Reshaping a nanobody loop against a Streptomyces CYTH domain protein

A tryptophan lies among the strands of the target, a CYTH domain-containing protein from an unclassified Streptomyces, with a phenylalanine and several charged side chains nearby. Here a nanobody directed at this surface is mutated step by step, each variant being made from and compared with the best so far, called the working design. All structures and outcomes are computed predictions, untested by experiment.

Target sequence: MEIERKFLLAAPPDPGHPVLSAARRVQLEQIYLSVGPAGEERIRHWRCGDTERFFHTLLTPLRPGVRTIDEREIGPEAYARLRRRGDPGRQPVVKERWLFDWRGRLFELDIIREPASRACRILEVQLDKERQQVSLPEFLLIDREVTGHPAFSNADIARG

Starting nanobody: QVQLVESGGGSVQAGGSLRLSCAASGSTSNLRSMAWFRQAPGKGREGVAVIGSGTKYADAVKGRFTISQDNAKNTLYLQMNSLKPEDTAMYYCAATFSSQGRGLLNFPYLYLYWGQGTQVTVSS

Predicted structure:
Amino acid sequence: MEIERKFLLAAPPDPGHPVLSAARRVQLEQIYLSVGPAGEERIRHWRCGDTERFFHTLLTPLRPGVRTIDEREIGPEAYARLRRRGDPGRQPVVKERWLFDWRGRLFELDIIREPASRACRILEVQLDKERQQVSLPEFLLIDREVTGHPAFSNADIARG
Amino acid sequence: QVQLVESGGGSVQAGGSLRLSCAASGSTSNLRSMAWFRQAPGKGREGVAVIGSGTKYADAVKGRFTISQDNAKNTLYLQMNSLKPEDTAMYYCAATFSSQGRGLLNFPYLYLYWGQGTQVTVSS
């Protein structure tokens, strides 16, 4: 079970800020195979430098910000086959994920570039408890919290 | 910030044992998980063992390797027994603030801090 909170950024982050310049950057492509009330099935291509990895994931949402995840690594050939079965009502979600430490907590800043009509920047943080207080990085301009908001799920973003 | 320094690498004959150590310093109180990764020449970096809320091992090392920490959580160990030539690799200590068990062995990207590595060479 994963517990996370999501925050929409109001402005582009400063990539020169010391915390962000030290962040680990990952390129991600996500393809949705099926999405329904019972959950989501997706594949994901991770790239960091010269390293590439591919995953097949089943997500079951329980409540806003809370889900169960069943994820396994797959090969590039399996990824290519599954990619052809992508949900025709959805497009690939292409993003760069920045991983960094802020006051002893792992943050993930997703810079979503595709679909271009849905481009945005979402800060995510994983929690131990559902109602845990979180100190957000002051150097990021936060518009609002979007945890559990349907329009800011990656599956909805994939609709374009 | 966190600094990680590995030690204990070296050359051994197949069937032998080595014990790796990783000294952690700096802002270590919020670390949730620590791990050993390894990389053989021409291959990707792979997870060996992780310790956090519990322990997990790569299939290739189960029953032969043991990950542990001292009581102060400032030193991570990897006891490697029954070593094989395929265990030859550079071994890296890694640390993260994530407490999630999902993928911690499989996702090097979740580890924010890395040591410089220590070489292990197992000869036949």

Numbering runs sequentially along each chain and follows no antibody scheme. The tryptophan is target W46, and the nanobody approaches mainly through its CDR3 loop. Binder Y109 rests on W46, binder F107 on target F55 and E71, and binder F97 and L112 on the target stretch from L99 to L106.

The first variant carries Y109H, and the predicted consequence for complex formation is a large loss. Binder Y109 lies against target R24, V26 and W46, whereas the histidine variant cannot be placed reliably. A smaller, more polar ring probably covers this patch poorly.

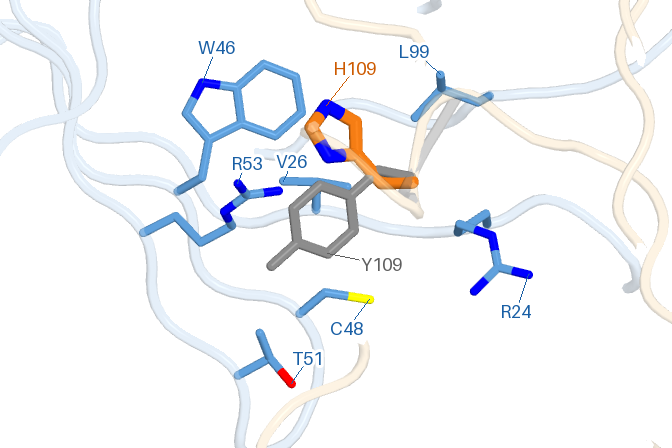
Y109H laid onto the earlier pose, with the old side chain gray, the new one orange, and target residues including R24, V26 and W46 blue. Each close-up shows one of several predicted models, with close polar atoms joined by dashes; the text counts only contacts that most of the models share.

In mutant Y111W, predicted target binding is greatly diminished. Binder Y111 only grazes target R24, yet tryptophan leaves the complex without a dependable structure. So slight a contact does not explain the loss.

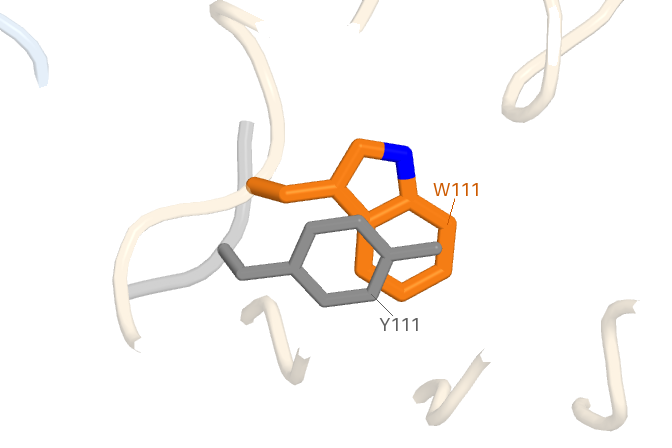
Y111W, with no target residue near enough to be drawn.

Carrying Y109L, the modelled complex appears less stable than the working design. The tyrosine's fit against target R24, V26 and W46 gives way to an uncertain placement. Leucine is hydrophobic but has no flat ring, which suggests that greasiness alone is insufficient here.

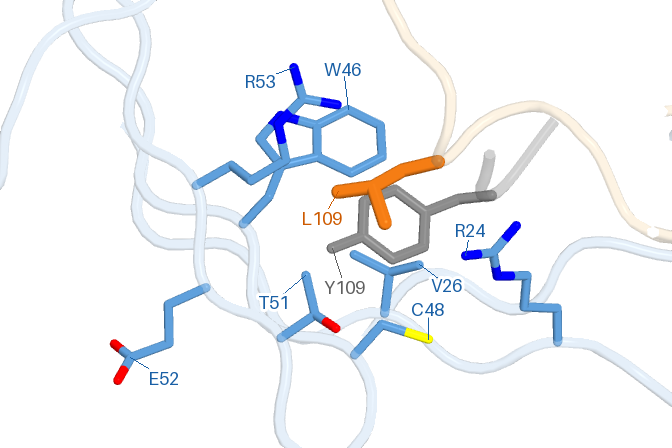
Y109L beside target R24, V26, W46 and R53.

Under L112W, predicted affinity moves downward. Binder L112 nestles against target L99, F100, D101 and L106, and no clear binding mode emerges with tryptophan. The indole may be too bulky for that space.

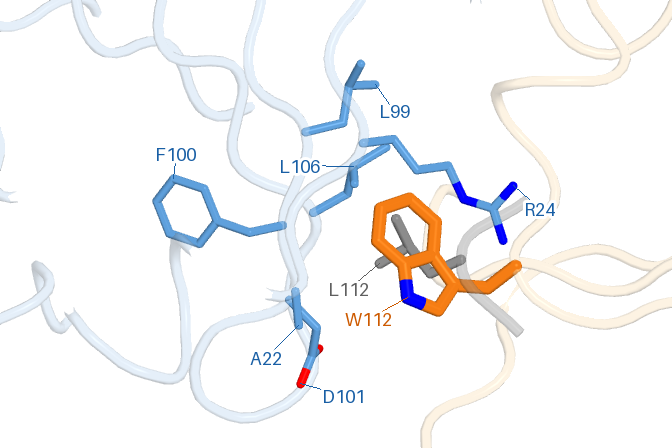
L112W among target L99, F100, D101 and L106.

Given R102S, computed binding drops sharply. Binder R102 forms a salt bridge with target E2 and leans on I69, while the serine variant has no trustworthy placement. Serine is probably too short to reach either partner.

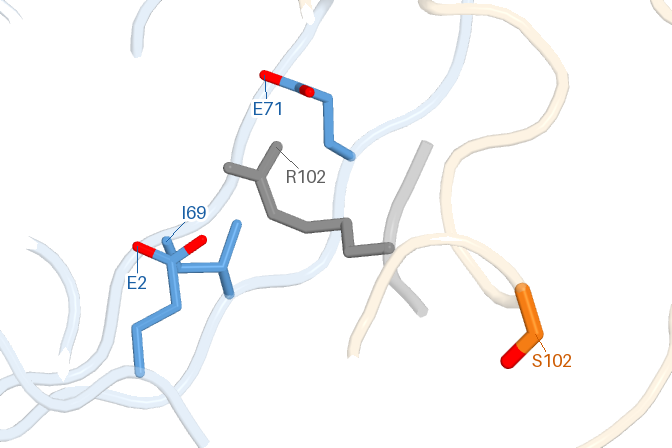
R102S laid onto the earlier pose, near target E2, I69 and E71.

With Y109W, affinity is expected to increase. Tryptophan keeps the tyrosine's contacts with target R24, V26 and W46, extends to R53 and F55, and adds a backbone hydrogen bond with R24. Elsewhere, binder framework residue R45 gains a backbone hydrogen bond with target R53, and binder L112 meets target R24. Alongside the histidine and leucine results, this suggests that the patch rewards a broad aromatic surface. Y109W enters the working design.

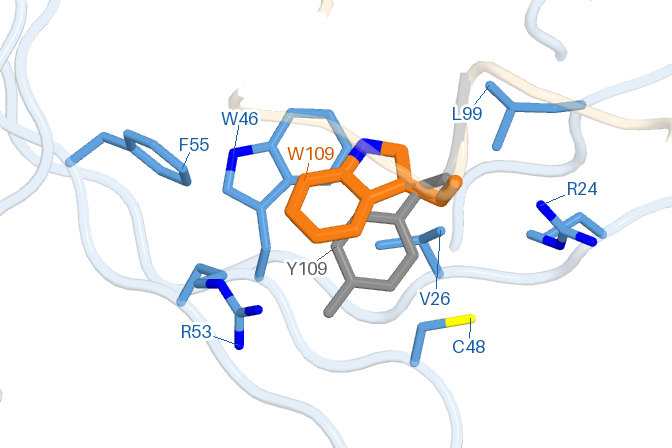
Y109W with target R24, V26, W46, R53 and F55.

For Y113L, the predicted effect on complex formation is a large loss. Binder Y113 hydrogen-bonds to target D101, and with leucine the nanobody's position becomes doubtful. The missing hydroxyl, a natural partner for a carboxylate, is a plausible cause.

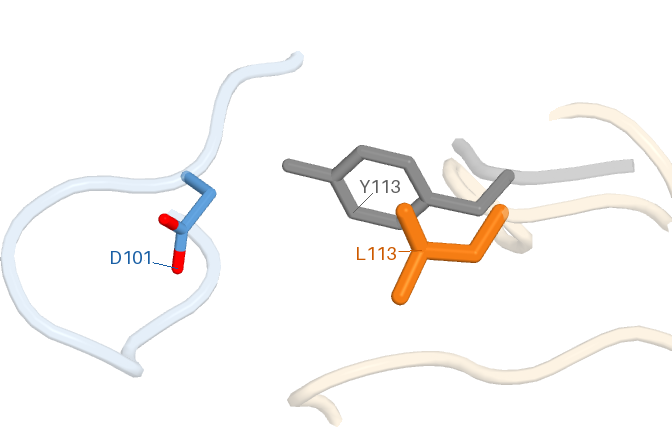
Y113L next to target D101.

Mutant N106Q shows much diminished binding in the model. Binder N106 sits against target F55, but glutamine yields no reliable complex. Since the amide is retained, the extra methylene may push it out of a close fit.

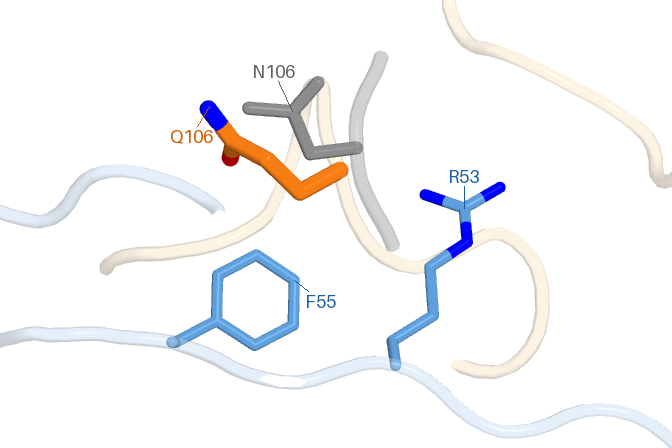
N106Q beside target R53 and F55.

With P108A, the modelled complex appears far less stable than the working design. Binder P108 makes a backbone hydrogen bond with target R24, and the alanine variant finds no convincing placement. Alanine could offer the same carbonyl, so proline's restraint on the loop may be what matters.

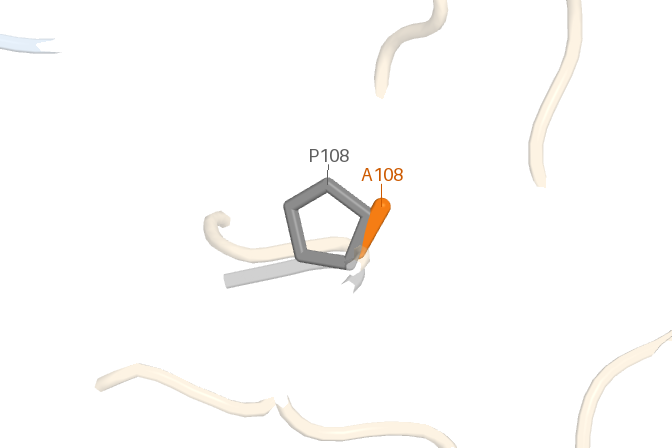
P108A laid onto the earlier pose, with no target residue close enough to show.

Under F107W+L112F, predicted affinity moves steeply downward. Binder F107 contacts target F55 and E71, while binder L112 contacts target R24, L99, F100, D101 and L106. With both enlarged, the binding mode is unresolved. Crowding is plausible, but neither mutation can be blamed separately.

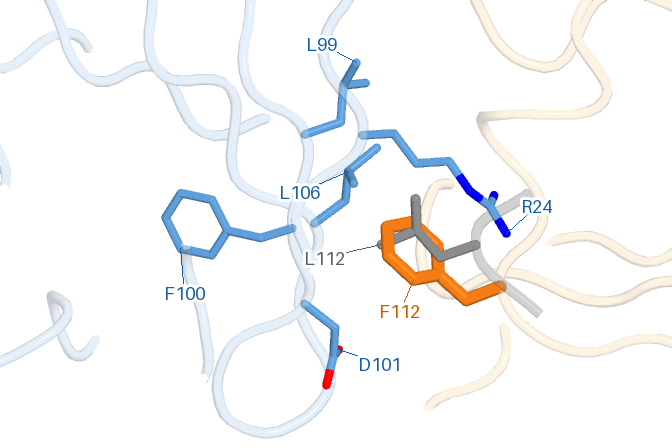
L112F, one mutation of the pair, among target R24, L99, F100, D101 and L106.

Given L112I alone, computed binding falls a long way. Leucine's contacts with target R24, L99, F100, D101 and L106 are replaced by an uncertain arrangement. Isoleucine is the same size but branches nearer the backbone, so this position seems sensitive to shape as well as bulk.

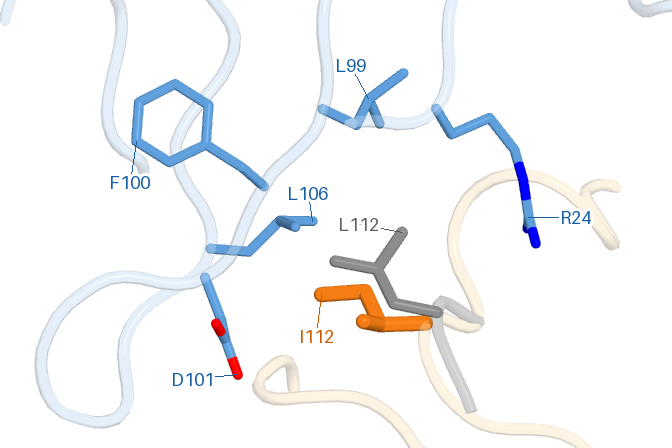
L112I laid onto the earlier pose, near target R24, L99, F100, D101 and L106.

With S99T, affinity is expected to decrease. Binder S99 brushes target Q126, L127 and D128, whereas threonine holds no consistent contact, and binder L112 loses touch with target R24. The added methyl may nudge the loop, though such light contacts leave the cause unclear.

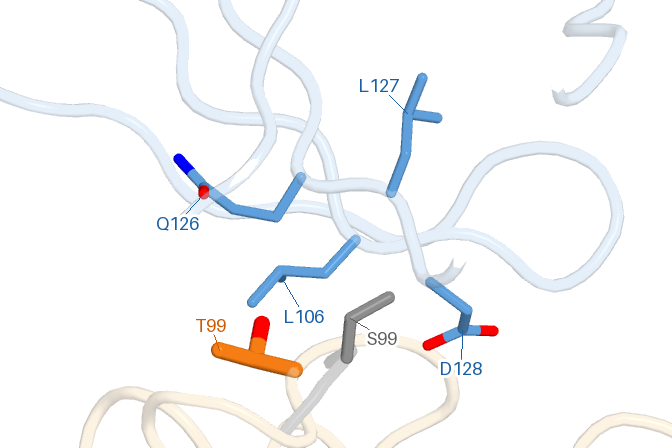
S99T near target L106, Q126, L127 and D128.

The predicted consequence of F97Q+S98N is a large loss in complex formation. Binder F97 covers target D101, G104 and R105, and binder S98 touches target L106. The double mutant cannot be positioned with confidence. Trading a nonpolar ring for an amide may be costly, but the two effects are not separated.

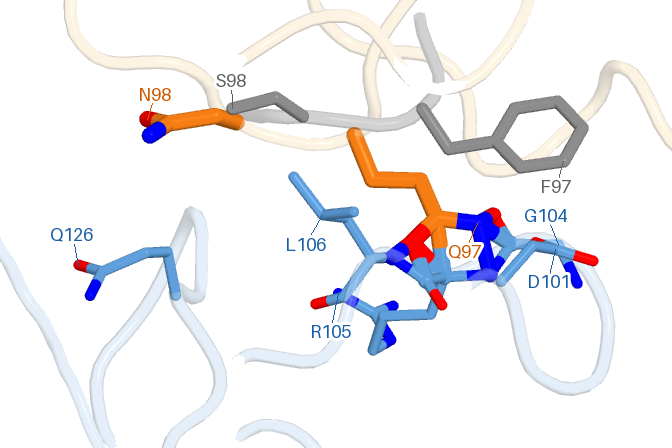
F97Q+S98N with target D101, G104, R105 and L106.

In mutant F107H, predicted target binding is greatly enhanced. Phenylalanine simply rests against target F55 and E71. Histidine keeps the F55 contact, adds W46 and hydrogen-bonds to E71, although binder L112 loses its contact with target D101. A compact polar ring probably suits this border between aromatic and acidic side chains. F107H joins Y109W in the working design.

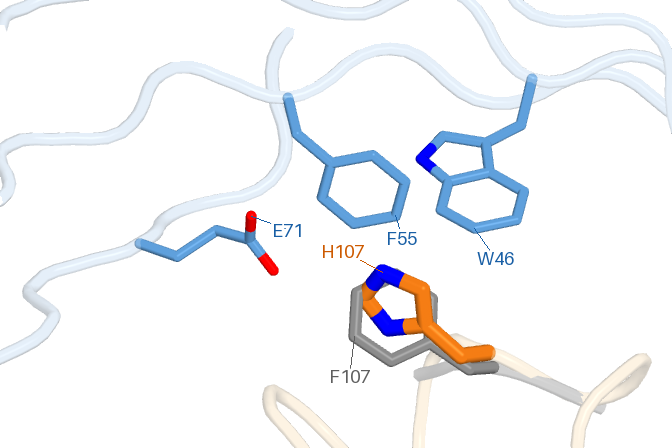
F107H beside target W46, F55 and E71.

Carrying R32Q+R102K, the modelled complex appears less stable than the working design. In the binder's CDR1, R32 forms a salt bridge with target D128, which glutamine scarcely reaches. Binder R102 now rests only on target I69, and lysine lies against target E2 instead. Binder L112 regains target D101, while binder S98 loses target L106. The broken charge pair may account for the decline, but it is not tested alone.

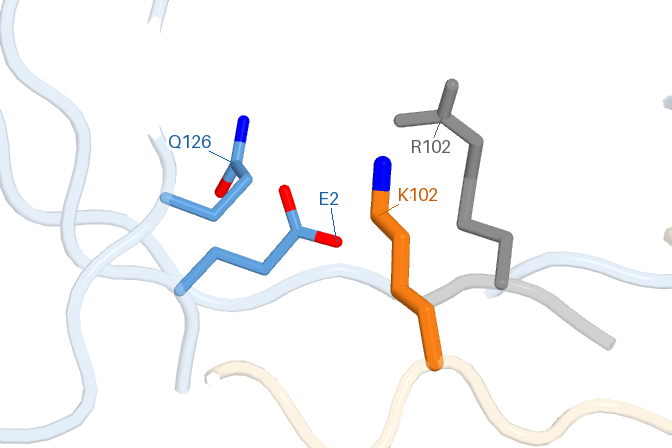
R102K near target E2 and Q126, with the old binder laid onto the new pose.

Under F97E, predicted affinity moves far downward. The phenyl ring lies over target D101, G104 and R105, and glutamate gives no credible docked structure. It removes nonpolar surface and may also be repelled by target D101.

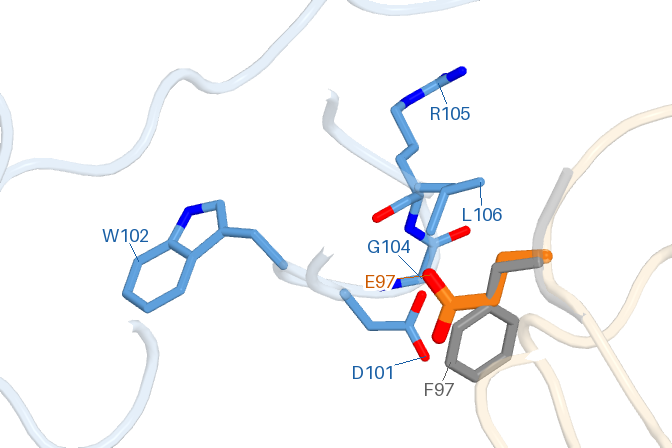
F97E laid onto the earlier pose, beside target D101, G104, R105 and L106.

Given F97L+R102Y, computed binding rises. Binder L97 keeps the contacts with target D101, G104 and R105 and adds L106, while binder Y102 keeps target I69 and adds E71. Binder L112 regains target D101 but loses R24, binder S98 leaves target L106, and binder S99 gives up a hydrogen bond to target D128. Broader packing may outweigh these losses, though neither mutation can take the credit alone. Both are kept.

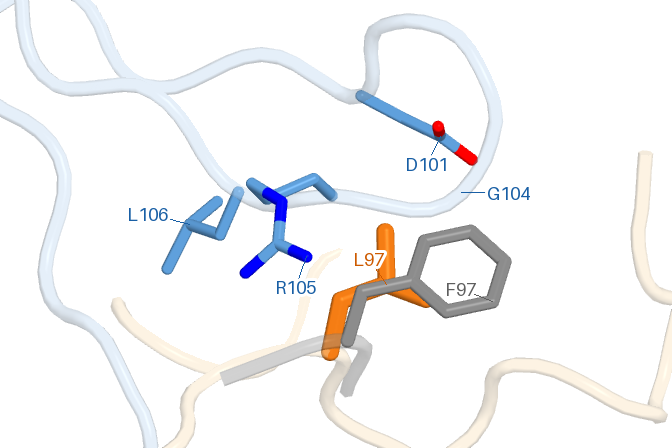
F97L, one mutation of the pair, with target D101, G104, R105 and L106.

The best design overall is F97L+R102Y+F107H+Y109W. Its interface is modelled with confidence, and it is predicted to bind far better than the starting nanobody.

Final sequence: QVQLVESGGGSVQAGGSLRLSCAASGSTSNLRSMAWFRQAPGKGREGVAVIGSGTKYADAVKGRFTISQDNAKNTLYLQMNSLKPEDTAMYYCAATLSSQGYGLLNHPWLYLYWGQGTQVTVSS

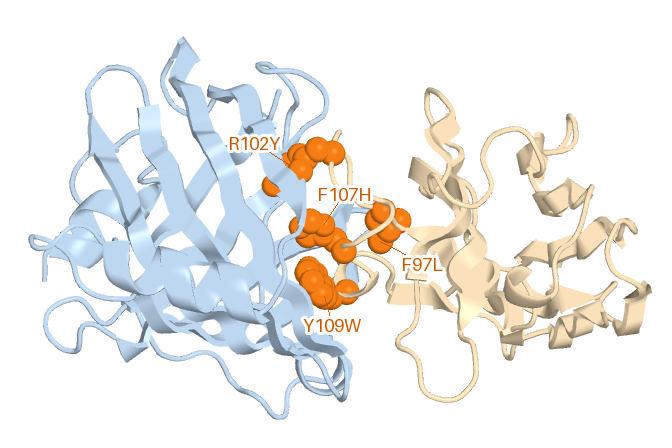
The whole final complex, with the target pale blue, the binder pale orange and the side chains changed by F97L+R102Y+F107H+Y109W as orange spheres.

The predictions favor a binder whose CDR3 covers target W46 and F55 with two different rings: a broad tryptophan at position 109, and a histidine at 107 that can hydrogen-bond to target E71. They also favor leucine at binder position 112 and a nonpolar side chain at 97, both against the target stretch from L99 to L106. Binder position 102 seems to need enough reach to meet target I69, as arginine and tyrosine have. Around this core, the models support keeping binder N106, P108 and Y111, along with Y113 for its hydrogen bond to target D101, and probably S99 and the salt bridge from R32 to target D128.

The changes they disfavor in the binder are a smaller side chain at 109, extra bulk or earlier branching at 112, a negative charge at 97 and a very short side chain at 102. Even conservative mutations in this loop can carry a large predicted cost, so each side chain is best matched to the shape and polarity of the patch it faces.